Side-chain swaps in a nanobody against a GIY-YIG nuclease family protein

The target is a GIY-YIG nuclease family protein, with this sequence: MPIYFTYLLECSDGSYYAGWTSDPDRRLAEHRRGQGSRYTRSRRPLRLVYTAPYATRSEAMKAERALKRLSHAQKRSLAETQELNS

The binder is a nanobody, numbered sequentially along its chain like the target, and it starts as: QVQLVESGGGLVQAGGSLRLSCAASGRTFIIETIGWFRQAPGKEREIVGAIHLILGVTYYADSVRGRVTISRDYAQNTVYLQMNSLKPEDTAVYYCAALLPNPRKLPDIPENYDYWGQGTQVTVSS

Computed backbone of the complex, before any changes:
């Protein structure tokens, strides 16, 4: 059964890019090659700092929309909380 | 460490409504998702629904869709499960559970949850 993911990507300018994907490792590699998005192509993508799985594409897309509405501080908090539990 | 305590269970007539509460304490800042589960006698524990505490997005099992709503009170560190149009089939022990952030753990699987309350009985009479 396929799993979908919502993620935050940290860029070198301190900004966060929110997206969804079926394969976070592949998507990170795409961003690093300049093939991910216009936003990350103009910045230096560093790493995935937050990833959350969902059973359906619709759920991942709903979560991604909510993630994009968060402030920078809220996005940082998500990333830090996930790191504390690793 | 996180502690969860459910409350609000009881006896209710079919067609009635009940609101369950899940009060969280301890290191609550580490929780990503609160899930509501239920277990009827002789059955496996099943998802009722879940809420992501930062994103505010909710998920509901098909068996209860349209009849339940999950909400939260940020100030009281409490998540609610509002249940309407209750049926005898909804009779079960209801649990809240906390899921810590993990990129490999789906929120509808009970075995993925890290902390559990002791449960509250809901009985729906016909």
């Amino acid at each position: 059964m396929p799993i979908y993911f919502t993620y935050l990507l940290e860029c070198s300018d301190g900004s966060y890019y929110a997206g969804w994907t079926s394969d976070p490792d592949r998507r990170l590699a795409e961003h690093r090659r300049g093939q991910g998005s216009r936003y990350t192509r103009s910045r230096r993508p560093l790493r995935l700092v937050y990833t959350a799985p969902y059973a359906t594409r619709s759920e991942a897309m709903k979560a991604e929309r909510a993630l994009k509405r968060l402030s920078h501080a809220q996005k940082r908090s998500l990333a830090e909380t996930q790191e504390l539990n690793s | 460490q996180v502690q969860l305590v459910e409350s609000g269970g009881g006896l209710v007539q079919a067609g009635g409504s009940l609101r369950l509460s899940c009060a969280a304490s301890g290191r609550t800042f580490i929780i990503e998702t609160i899930g509501w589960f239920r277990q009827a006698p002789g059955k496996e524990r099943e998802i009722v629904g879940a809420i992501h505490l930062i994103l505010g997005v909710t998920y509901y099992a098909d068996s209860v869709r349209g009849r339940v709503t999950i909400s939260r009170d940020y100030a009281q560190n409490t998540v609610y499960l509002q249940m309407n149009s209750l049926k005898p089939e909804d009779t079960a022990v209801y649990y809240c559970a906390a899921l810590l952030p993990n990129p490999r753990k789906l929120p509808d699987i009970p075995e993925n949850y890290d902390y559990w309350g002791q449960g509250t009985q809901v009985t729906v009479s016909s």

Every structure described here, and every gain, loss or lack of change in binding, is a computational estimate rather than a measurement.

After F29→T and I30→Y, both in the binder's CDR1, the predicted affinity for the target is about the same. F29 only grazes target T81 and L84, and threonine grazes T81 alone. The backbone of I30 hydrogen bonds to target N85, whereas Y30 merely brushes T81 and N85. Binder L100 also stops packing on N85. These contacts seem dispensable here, but the starting design remains the parent sequence, the one that receives new swaps.

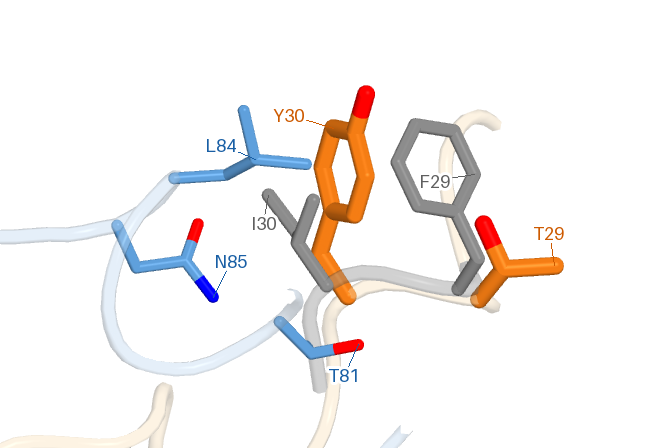
F29→T and I30→Y near target T81, L84 and N85, with old side chains in gray, new ones in orange and target residues in blue. These views use one predicted model apiece and draw its polar contacts as dashes; the description keeps to bonds found in a majority of the models.

Once I30→S in CDR1 and P103→K in CDR3 are in the sequence, affinity is expected to be much lower. Position 30 loses its backbone hydrogen bond to target N85. P103 rests against target T51, while lysine only skims that area. Binder N102 gains a backbone hydrogen bond to target Q82, but binder E32 and L55 lose their packing on target Y50 and A63, respectively. Removing a rigid proline may loosen CDR3, although neither swap can be blamed separately.

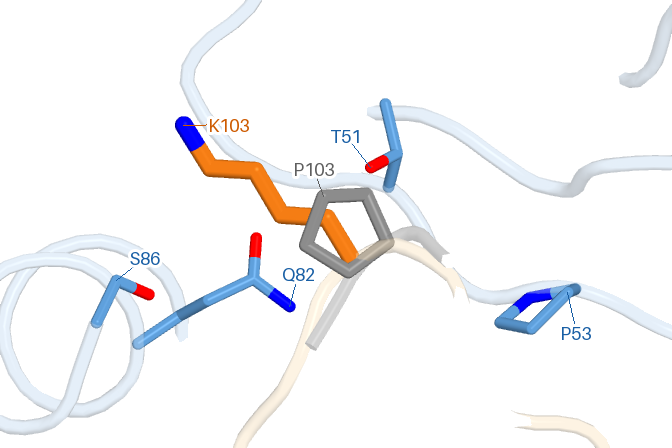
P103→K beside target T51, P53, Q82 and S86.

With K105→Y, the binder is modified in CDR3, and its predicted affinity falls sharply. Lysine and tyrosine both make only glancing contact with target P53, so the local contacts do not explain the drop. The losses appear in CDR2, where L55 leaves target A63 and T58 loses its backbone hydrogen bond to target K62.

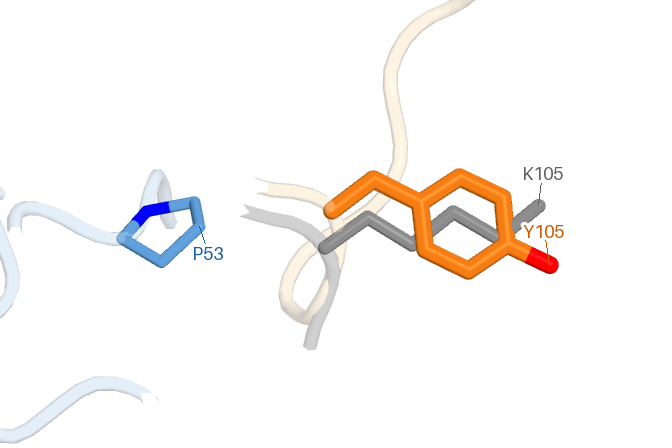
K105→Y beside target P53.

After D108→Y in CDR3, the computed affinity is essentially the same. Aspartate has no lasting contact with the target. Tyrosine lies against target A55 and hydrogen bonds to both its backbone and target E59. Meanwhile, binder E32, L55 and L106 lose packing on target Y50, A63 and I3, respectively. The gains and losses plausibly cancel, and the swap is not kept.

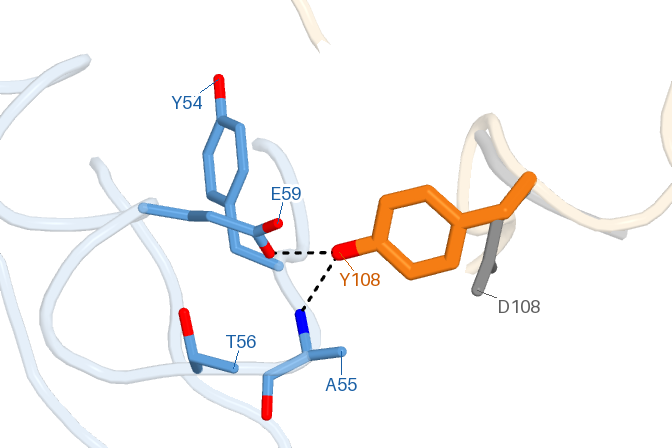
D108→Y near target Y54, A55, T56 and E59.

Once L100→I is in CDR3, affinity is predicted to be lower. Both isomers pack against target N85, but with isoleucine the neighboring P101 no longer does, and binder E32 loses packing on target Y50. Isoleucine branches closer to the backbone, which may disturb the loop while offering nothing new to the polar asparagine.

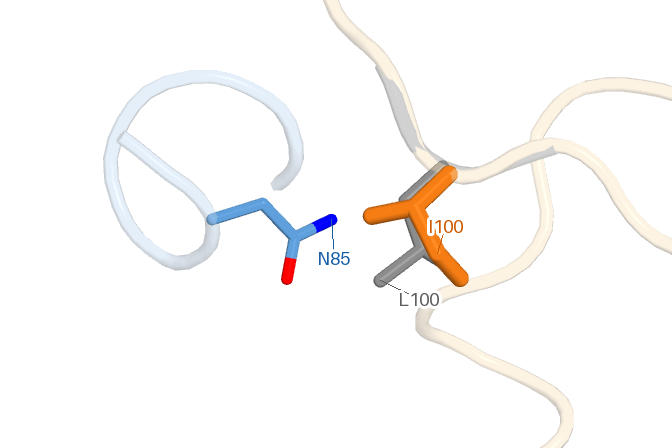
L100→I beside target N85.

The swap N102→Q lengthens a CDR3 side chain, and the modelled affinity falls a long way. Asparagine lightly touches target T51, P53 and Q82, while glutamine reaches a hydrogen bond with the backbone of target N85. Binder P103 comes off target T51, and binder V57 replaces L55 against target A63. The new bond seems to come at the price of a shifted fit.

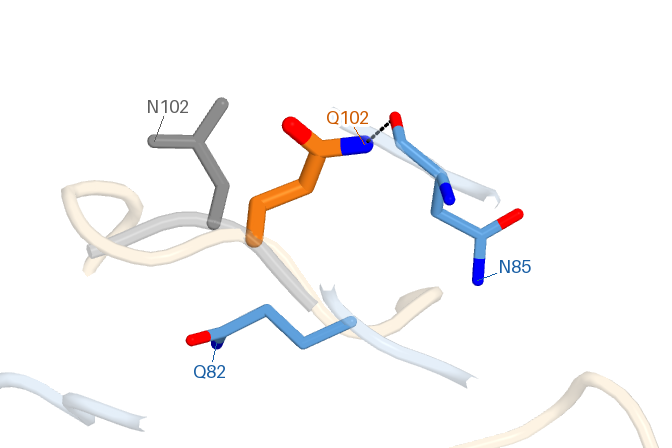
N102→Q near target Q82 and N85.

After L55→V in CDR2, the predicted affinity is far lower. Leucine nestles among target A63, A66, L67 and L70, a hydrophobic patch formed largely by a helix. The valine variant cannot be placed on the target with confidence, so its contacts are unknown. A reasonable inference is that the shorter side chain fills the patch poorly.

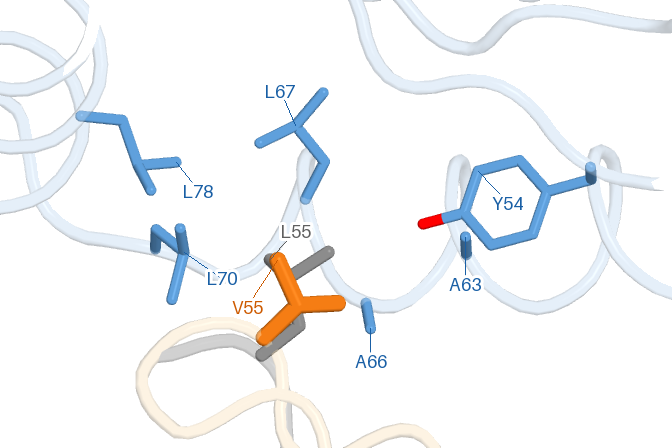
L55→V with target Y54, A63, A66, L67, L70 and L78.

Once E32→R reverses a charge in CDR1, affinity is expected to be lower. Glutamate both packs against and hydrogen bonds to Y50, on a target strand. Arginine does neither and only brushes target T51, A52 and P53. Binder L55 and P103 also lose their hold on target A63 and T51, respectively. The long cation apparently gives up a useful contact without finding a substitute. The starting design is still the parent sequence.

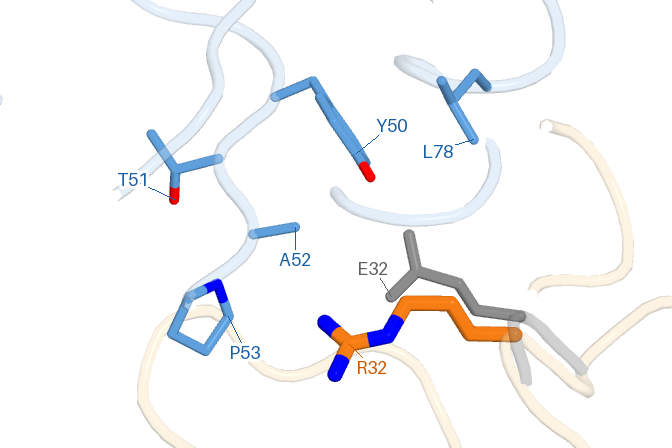
E32→R near target Y50, T51, A52, P53 and L78.

Through L100→S, the binder gains a small polar residue in CDR3, and its predicted affinity rises. Leucine simply leans on target N85, whereas serine hydrogen bonds to it. An asparagine amide can both donate and accept hydrogen bonds, so a polar neighbor probably suits it better than a hydrocarbon. This variant becomes the parent sequence.

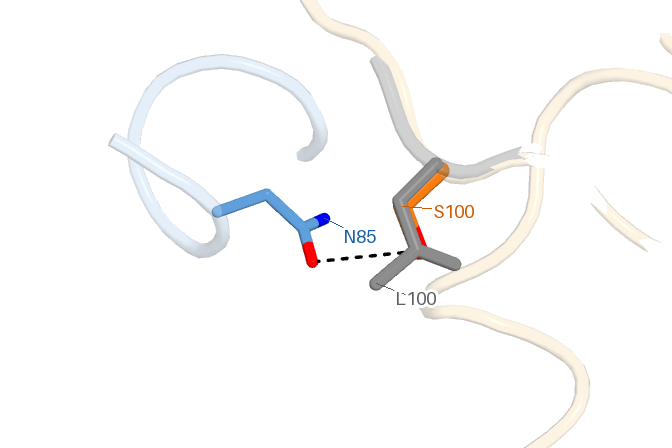
L100→S beside target N85.

After Y59→N in CDR2, the computed affinity is higher. Both tyrosine and asparagine pack on target E59, so the contacts give no clear reason for the gain. A compact amide may sit more comfortably than an aromatic ring beside this charged stretch of helix. The parent sequence now carries N59 and S100.

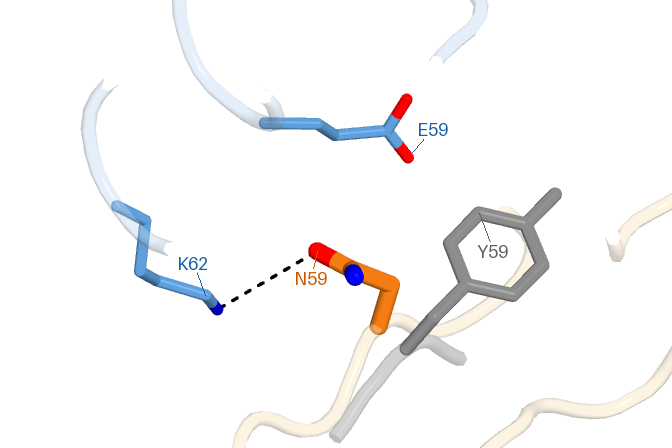
Binder swap Y59→N near target E59 and K62.

Once S100→R is in CDR3, affinity is predicted to be roughly unchanged. In the current parent sequence, serine makes only slight contact with target N85. Arginine packs against that residue and hydrogen bonds to it, yet brings no clear benefit, perhaps because ordering a long, flexible side chain has a cost. Serine stays.

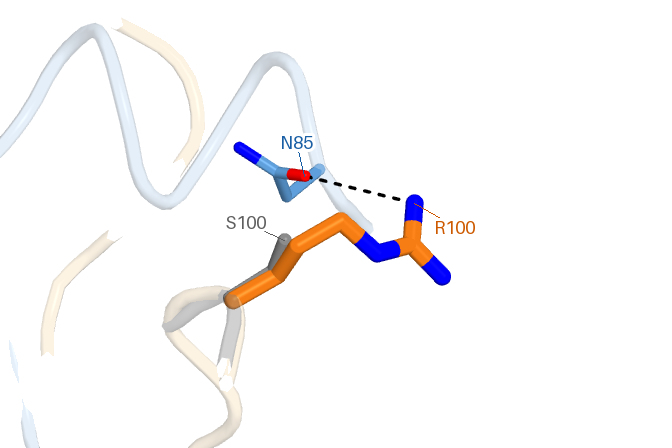
S100→R beside target N85.

With I54→M in CDR2 and S100→R in CDR3 together, the modelled affinity rises. Here I54 packs only on target L78, while the longer, unbranched methionine spans target L70, Q74 and L78. Arginine packs on target N85, which serine hardly reaches. Since S100→R alone is about neutral, the wider nonpolar contact of methionine is the likelier source of the gain, though the swaps may cooperate. Both enter the parent sequence.

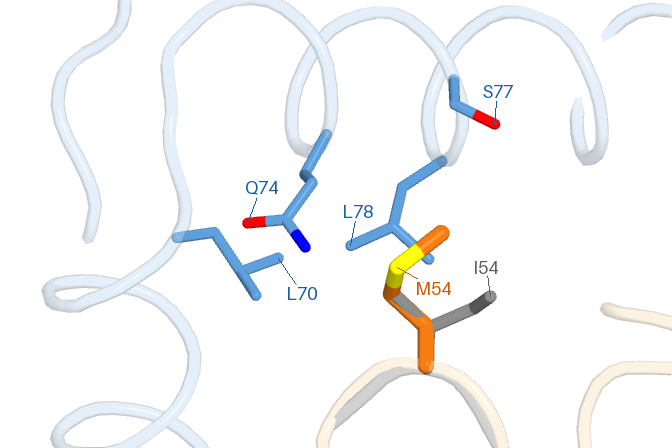
I54→M among target L70, Q74, S77 and L78.

After L55→W in CDR2, the predicted affinity is much lower. Leucine still covers target A63, A66, L67 and L70, but the tryptophan variant has no reliably modelled binding position. Its rigid double ring is probably too large for the site. Valine also fares badly here, which suggests that size and shape matter as well as hydrophobicity.

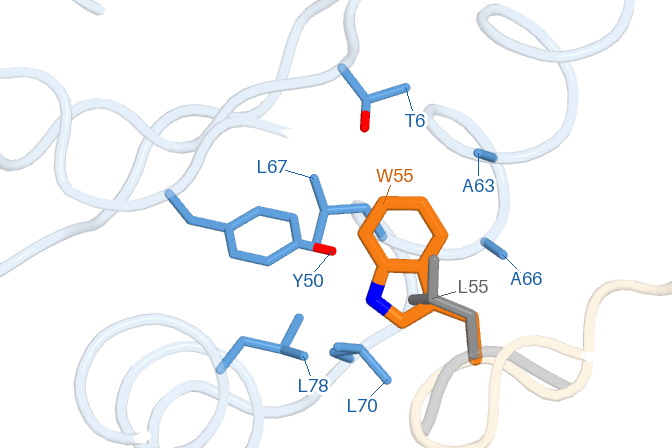
L55→W, laid onto the parent's pose, with target T6, Y50, A63, A66, L67, L70 and L78.

Once E32→G in CDR1 and R100→L in CDR3 are in the sequence, affinity is expected to be far lower. Glycine has no side chain to replace glutamate's packing and hydrogen bond on target Y50, while leucine packs on target N85 as arginine does. Elsewhere, binder H52 loses its own hydrogen bond to Y50, binder I30 loses its backbone bond to N85, and binder L55 slips off target A63. Emptying position 32 and making position 100 nonpolar could both contribute.

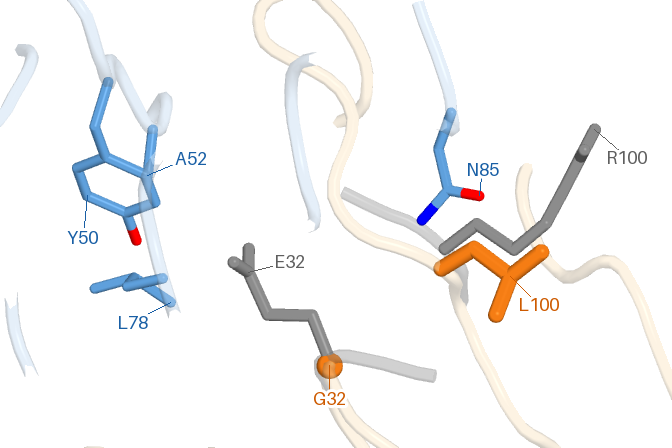
E32→G and R100→L with target Y50, A52, L78 and N85.

The swap L106→F puts an aromatic ring into CDR3, and the predicted affinity falls steeply. Both residues lie against target I3, P53, Y54 and A55, so the contact partners do not account for the result. The flat, bulkier ring may fit this surface less well than leucine.

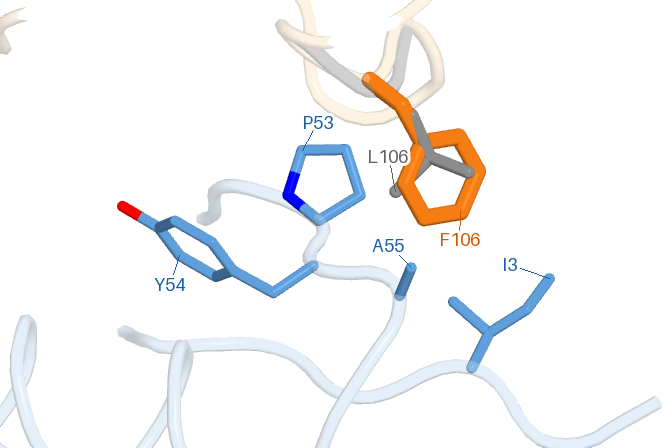
L106→F against target I3, P53, Y54 and A55.

After L55→V, now in the parent sequence carrying M54, N59 and R100, the computed affinity is far lower. This time the contacts can be read: valine keeps target A66 and L67 but misses A63 and L70, which leucine reaches. This supports the inference that valine is too short to cover the patch.

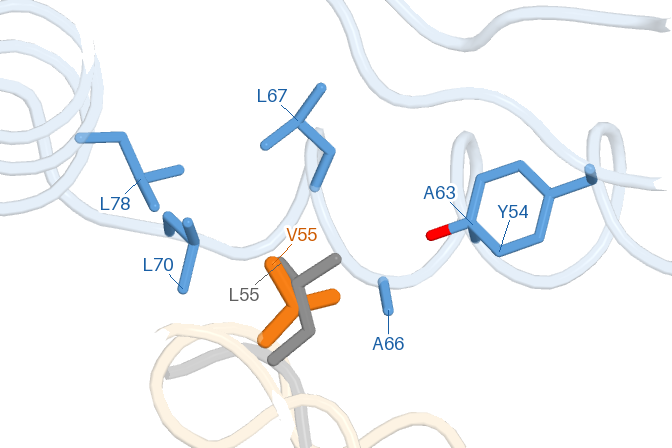
L55→V in the updated parent sequence, with target Y54, A63, A66, L67, L70 and L78.

Once E32→L is in CDR1, affinity is predicted to be about unchanged. Glutamate's hydrogen bond and packing on target Y50 give way to leucine packing on target L78 and T81, while binder M54 moves from target Q74 to S77. Nonpolar contact apparently makes up for the lost bond, a compensation that neither arginine nor glycine provides. The parent sequence keeps E32.

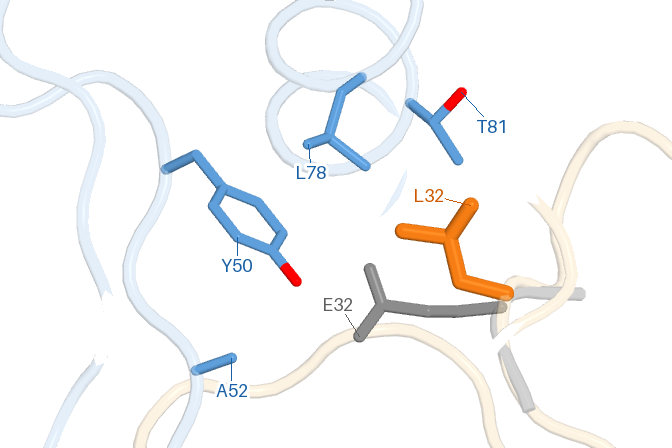
E32→L near target Y50, A52, L78 and T81.

The best design overall carries I54→M, Y59→N and L100→R. It is predicted to bind much more strongly than the starting design, and its interface is modelled with confidence. Its sequence is: QVQLVESGGGLVQAGGSLRLSCAASGRTFIIETIGWFRQAPGKEREIVGAIHLMLGVTNYADSVRGRVTISRDYAQNTVYLQMNSLKPEDTAVYYCAALRPNPRKLPDIPENYDYWGQGTQVTVSS

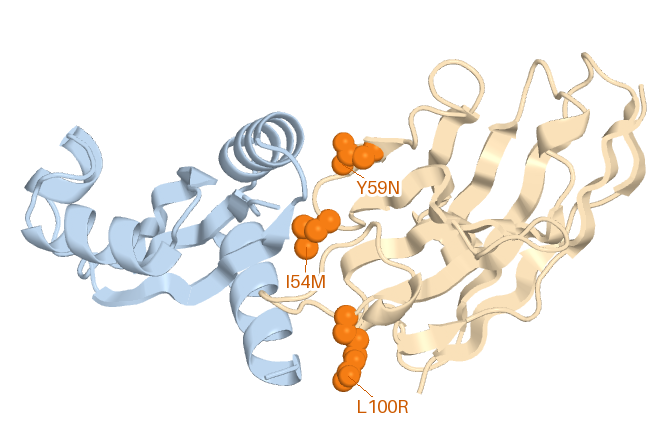
The final complex, with the target in pale blue, the binder in pale orange and the side chains that differ from the start as orange spheres.

The predictions favor closely fitted hydrophobic residues in CDR2. Binder position 55 calls for leucine against target A63, A66, L67 and L70, with both valine and tryptophan to be avoided. Methionine at binder position 54 appears to suit target L70, Q74 and L78. Nearby, binder V57 and the T58 backbone hold target K62, and asparagine is preferred to tyrosine against target E59.

At target Y50, the models favor hydrogen bonds from binder E32 and H52. Leucine is a comparable choice at position 32 because it finds other partners. Arginine is disfavored there, as is glycine, at least alongside R100→L. Target N85, which also bonds to the binder's I30 backbone, is best met by a polar residue at position 100, either serine or arginine, rather than leucine or isoleucine.

In the rest of CDR3, the predictions favor keeping P101 on target T81, Q82 and N85, P103 on target T51, and leucine rather than phenylalanine at position 106, against target I3 and P53 to A55. Even the lightly engaged N102 and K105 are best not enlarged to glutamine and tyrosine. Against this target, a new hydrogen bond brings little predicted benefit when it costs packing elsewhere.